The starting design is a 79-residue minibinder whose three helices close around a helical stretch of the target, a coactosin family protein from Streptomyces. All structures here are computed, and every outcome is a judgment of a modelled interface rather than a measurement.

Target sequence: MEISADVKDAYETVRRSDSSIRWATFVYSGNVLVLDQTGSDHEAFLARLPQDAPVFAYYRAEVPVADATRTRFAFITWVGSNTSPLKKGKIPVDKPAIKQIIKDFSADITTSDPAELAYERIQDKLSAASY

Starting design: MSKLSKELKKELIEFLRRYEDFGEKMDEEELEEIFIEYWTDDESREIYEMLNEFEPDDEDIRDIKRLLKRILERILRRQ

A model of the two together, with the target as the first chain:
Amino acid sequence: MEISADVKDAYETVRRSDSSIRWATFVYSGNVLVLDQTGSDHEAFLARLPQDAPVFAYYRAEVPVADATRTRFAFITWVGSNTSPLKKGKIPVDKPAIKQIIKDFSADITTSDPAELAYERIQDKLSAASY
Amino acid sequence: MSKLSKELKKELIEFLRRYEDFGEKMDEEELEEIFIEYWTDDESREIYEMLNEFEPDDEDIRDIKRLLKRILERILRRQ
């Protein structure tokens, strides 16, 4: 599979401490993974998750740790519950190549349930991964 | 076959090509577990039936088709 250069660029933008961009979504365009959208608003992130296709995402969240707030990153694989089986079968085979670009994360979340991607749920998974 | 459009055949070739490095990336047991994780029983049957009707021209694609059919047959027998 091919991965567009804008995927790495968006990953670095979310990662930079001086960026206001909190998330990036990535989608298949034919046999190429491309940037879908970046943003800061969580509801806008949820709006990018279709019921009939996969979406990969890189997500920056602030998690409470003792008396402080820490920045943590999640790699998210959304699998819409109506995604065709041929599209589903590509996901686990393609993930290693994507992770060669998106390396800096402390949680790896795969879900078809939008409730598991509520901001508080992402925070919980990032707090649990601190070990 | 009347069930396999030109577009579906192209998608099947692209799907099968993702497994061409199978022995370098994961073994059959890992693939079986992945298929069970990502596909329902009905979806596994749907993929298996599509592969049965698909006759690729490329010999390497035929070999991958045979591998994936073998894994799917084991999955479907467990049901």

In the binder's first helix, E11, L12 and F15 surround target L86, Y19 hydrogen-bonds to the backbone of target G89, and R18 reaches target N31, K90 and D94. From the second helix, I34 and Y38 cover target P92. W39, in the following loop, joins E43 and I47 of the third helix around target P85, while E43 also pairs with target K88.

Each round applies binder substitutions to the best design so far, the incumbent, which stays in place unless outranked.

Round 1 tries L8R, at a leucine that only grazes target L86. The ranking is essentially unchanged, and the starting design stays. The arginine is just as peripheral, which probably explains the indifference, although binder M50 now touches L86.

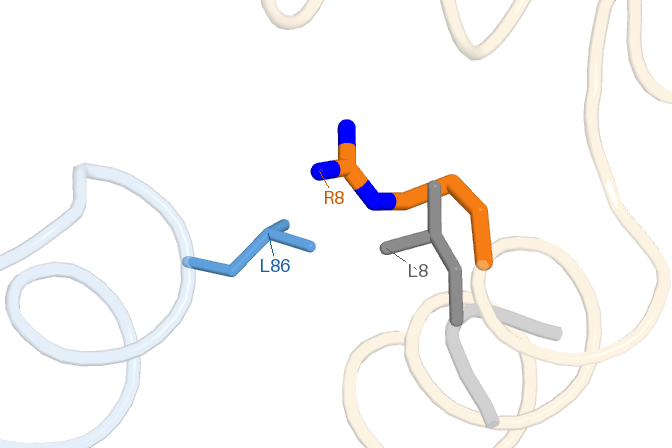
L8R beside target L86, with the old side chain gray, the new one orange and target residues blue. These views use one predicted model apiece and draw its polar contacts as dashes; the text goes by what most predictions agree on, which may be fewer bonds.

Round 2 brings E37F to a second-helix position with no lasting target contact. The variant ranks higher and becomes the incumbent. F37 rests against T110 on a target strand. As the only substitution, it earns the credit, probably because the ring buries surface that the glutamate left unused.

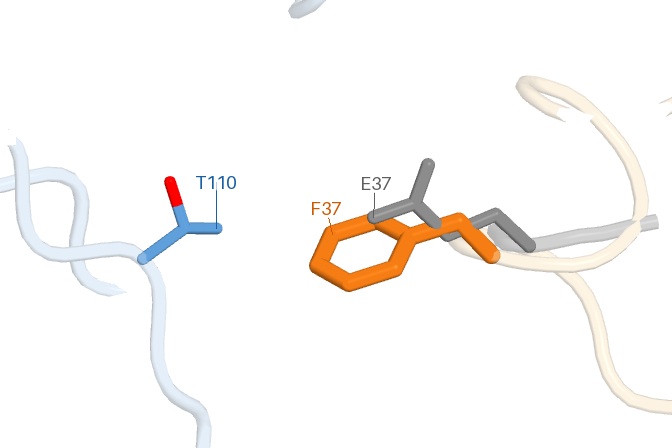
E37F with target T110.

Round 3 combines E14K/F15Y/I47V. E14 brushes target N31 and K90, F15 lies against target L86, G89 and K90, and I47 covers target P85 and L86. The result is a large predicted loss. Y15 keeps L86 and G89, but V47 hardly reaches P85, and binder E11 loses L86. Thinner packing around that leucine is a plausible cause.

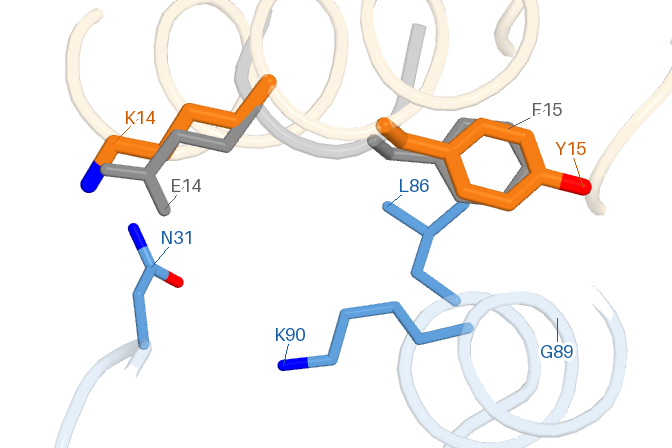
F15Y and E14K with target N31, L86, G89 and K90.

In round 4, E11A/R18F/F37Y alters the contacts of E11 with target L86, R18 with target N31, K90 and D94, and F37 with target T110. The variant is far inferior by the score. It has no reliable placement on the target, so contacts cannot reveal which substitution is responsible.

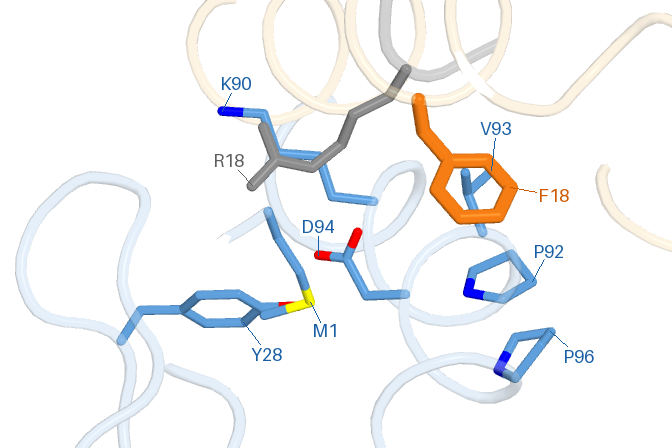
R18F, laid onto the earlier pose, near target K90, V93 and D94.

Round 5 tests E11F/Y19E/F22L. E11 touches target L86, Y19 holds target G89 and V93, and F22 lies on target P92 and V93. This design ranks much lower. The binder shifts: F11 takes up L86 and G89 as F15 leaves them, L22 meets target P96, and E19 finds no stable partner. Losing the tyrosine's backbone hydrogen bond may have helped unseat the first helix.

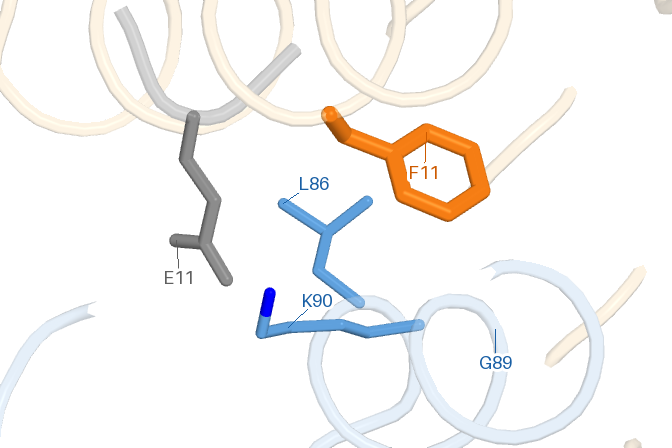
E11F near target L86, G89 and K90, with the old binder laid onto the new pose.

Round 6 introduces F22Y/Y38M/E43F. F22 covers target P92 and V93, Y38 contacts target I91 and P92 and hydrogen-bonds to target K95, and E43 meets target P85 and K88. By the model, the variant is much less likely to bind, and its position is uncertain. Methionine cannot supply the tyrosine's hydroxyl, nor phenylalanine the salt bridge to K88, and either omission could matter.

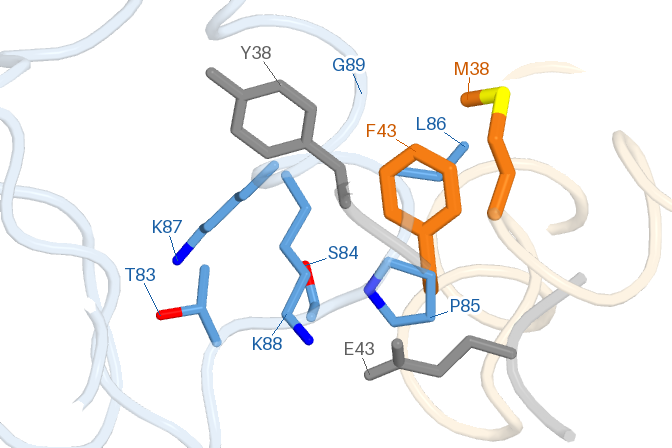
Y38M and E43F, laid onto the earlier pose, near target P85 and K88.

Round 7 makes R18E/E43D/Q79N. R18 pairs with target D94 and hydrogen-bonds to target N31, but sits near the like charge of target K90. E43 pairs with target K88, and binder Q79 has no regular contact. A predicted gain makes this the incumbent. E18 forms a salt bridge with K90, D43 preserves the one with K88, N79 stays unengaged, and binder E46 now touches target P85. Turning repulsion into attraction at K90 is a likely contributor, though it is not tested alone.

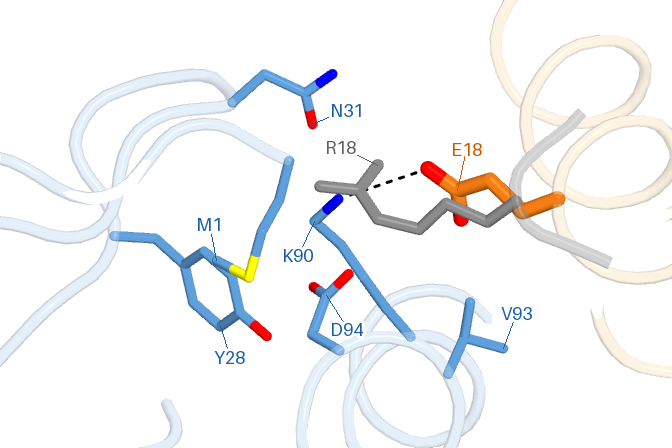
R18E among target N31, K90, V93 and D94.

Round 8 applies E11A/L12Y/F22Y, where E11 rests on target L86, L12 skims it, and F22 covers target P92 and V93. The set is predicted to diminish binding sharply. No dependable binding mode emerges, leaving the cause open.

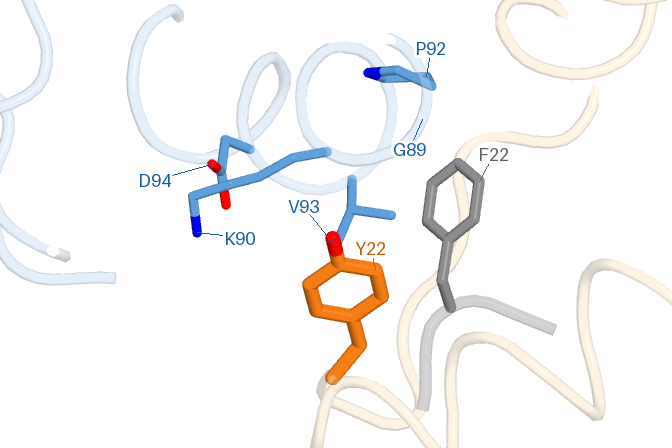
F22Y, laid onto the earlier pose, near target P92 and V93.

In round 9, E18D/E46Y/P56T changes the partner of target K90, a contact with target P85, and a loop proline with no persistent contact. The variant is superior by the score and takes over as incumbent. D18 gives up the salt bridge and settles against target V93, Y46 lies on P85, T56 remains free, and binder E11 gains a salt bridge to target K87. Aromatic rings pack well against proline, so Y46 may help, as may the new charge pair. The direct bridge to K90 appears dispensable.

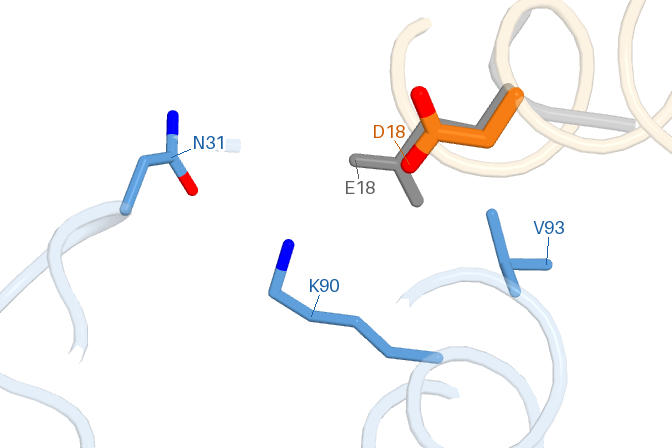
E18D with target N31, K90 and V93.

Round 10 tries L8V/E11I/M50W around target L86. L8 grazes it, M50 leans on it, and E11 touches it while pairing with target K87. The design ranks far lower. I11 still meets L86 but cannot form the salt bridge, and neither V8 nor W50 holds a contact. Greater bulk at position 50 evidently does not guarantee more packing.

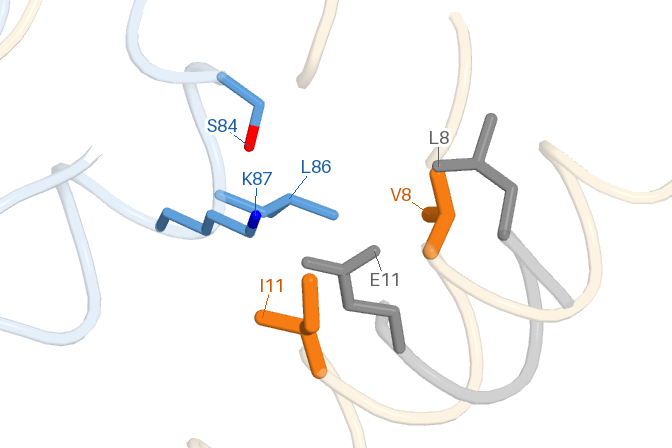
E11I and L8V near target S84, L86 and K87.

Round 11 uses E11R/E14A/Y38F. E11 engages target L86 and K87, E14 brushes target N31, and Y38 contacts target I91, P92 and K95. A steep predicted loss follows. R11 scarcely reaches L86 and A14 is disengaged, while F38 keeps I91 and P92, adds target T110 and loses the hydrogen bond to K95. The added packing apparently cannot offset losing polar links to two lysines.

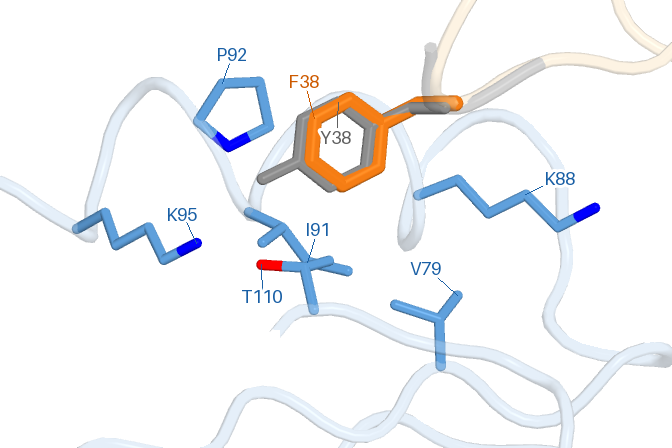
Y38F with target I91, P92, K95 and T110.

Round 12 tests F37M/Y38K/T40I. F37 sits on target T110, Y38 spans target I91, P92 and K95, and T40 lightly touches target K88. The variant is far inferior by the score, and the model cannot place it with confidence. Removing two rings while introducing a lysine near K95 could cost both packing and charge compatibility.

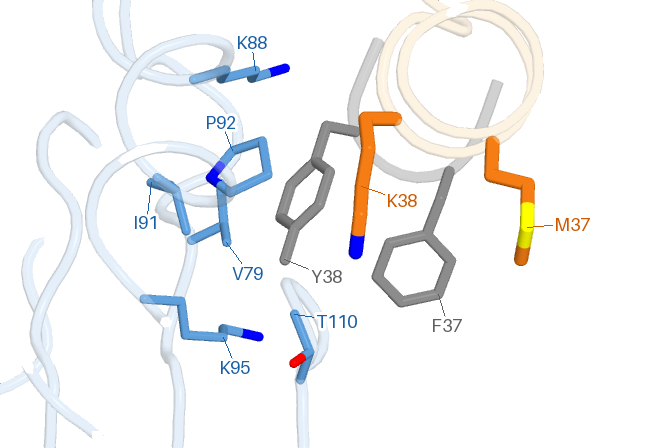
Y38K and F37M, laid onto the earlier pose, near target I91, P92, K95 and T110.

Round 13 puts L12T/F15N/F22W into the first helix. L12 skims target L86, F15 covers target L86 and G89, and F22 covers target P92 and V93. Binding is predicted to fall greatly, with no trustworthy pose to inspect. A small, polar asparagine is probably a poor replacement for the ring against L86.

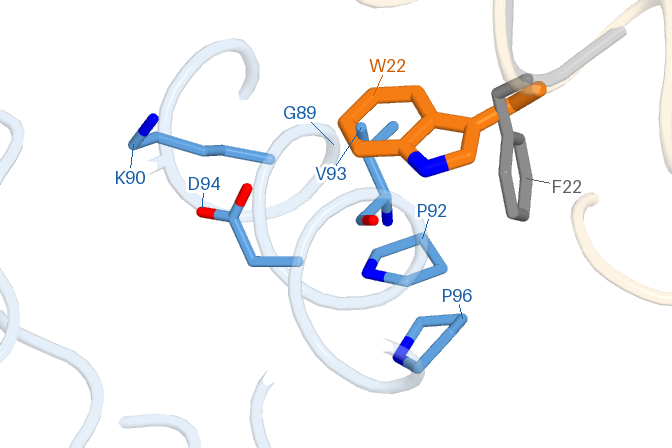
F22W, laid onto the earlier pose, near target P92 and V93.

Round 14 applies F22V/I34K/I47E. F22 and I34 share target P92, and I47 meets target P85 and L86. The design ranks much lower and lacks a well-defined placement. Two charges now replace side chains that faced nonpolar surface, where shedding their water would likely be costly.

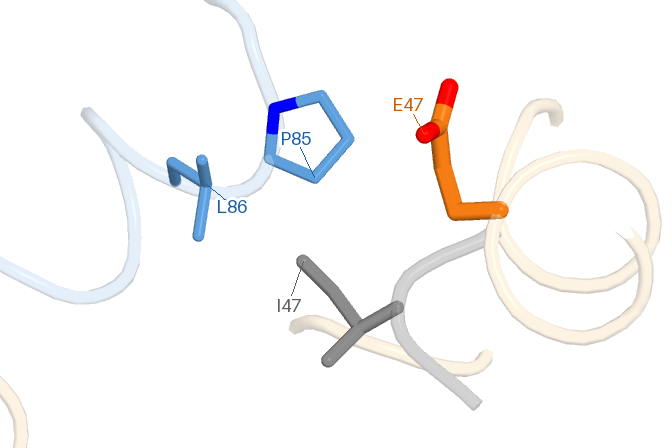
I47E, laid onto the earlier pose, beside target P85 and L86.

Round 15 combines Y19P/Y38I/I47T, replacing the tyrosines that hydrogen-bond to target G89 and K95 and the isoleucine on target P85 and L86. The model finds this variant far less likely to bind and gives it no firm position. Neither tyrosine's hydroxyl survives, and proline may also distort the first helix.

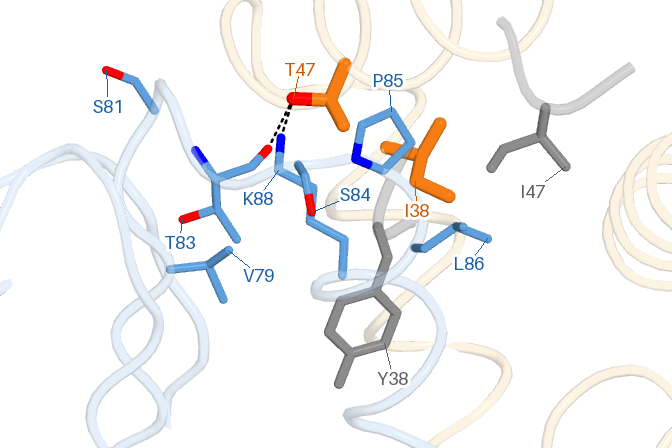
Y38I and I47T near target P85, L86 and K88.

Round 16 tries E11M/F15Y/M50W. All three original residues touch target L86, and E11 also pairs with target K87. The outcome is a large predicted loss. Without a credible pose, crowding around L86 and the missing salt bridge remain only possible explanations.

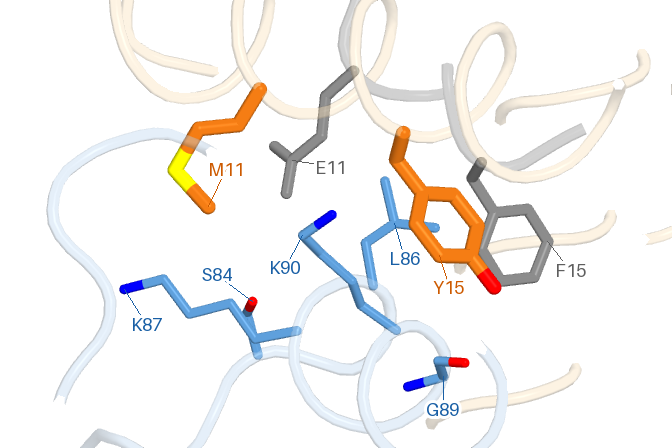
F15Y and E11M near target L86, K87 and G89.

The best design is the incumbent from round 9, carrying R18D/E37F/E43D/E46Y/P56T/Q79N relative to the start. It ranks far above the starting design, and its interface is predicted with confidence.

Final design: MSKLSKELKKELIEFLRDYEDFGEKMDEEELEEIFIFYWTDDDSRYIYEMLNEFETDDEDIRDIKRLLKRILERILRRN

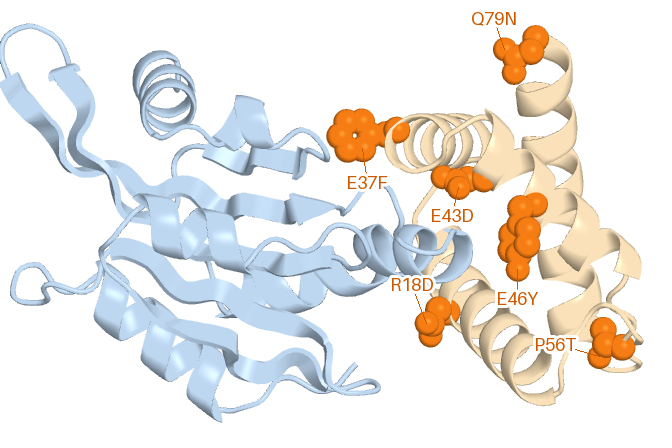
The final complex, with the target pale blue, the binder pale orange and side chains that differ from the start as orange spheres.

The predictions favor a binder that wraps the target's nonpolar side chains: F15, I47 and M50 on target L86, W39 and Y46 on target P85, and F22, I34 and Y38 on target P92. A phenylalanine at binder position 37, reaching target T110, is the only gain traced to one substitution. Polar groups complete the fit, with Y19 and W39 hydrogen-bonding to the target backbone and Y38 to target K95. Acidic residues appear to suit the lysine-rich surroundings, with E11 at target K87, D43 at target K88 and D18 in place of the arginine that sat near target K90.

The predictions disfavor removing these rings and polar links, placing charges against the nonpolar patches, or enlarging the residues around target L86. Because every loss involves several substitutions, these cautions rest on patterns rather than on isolated effects.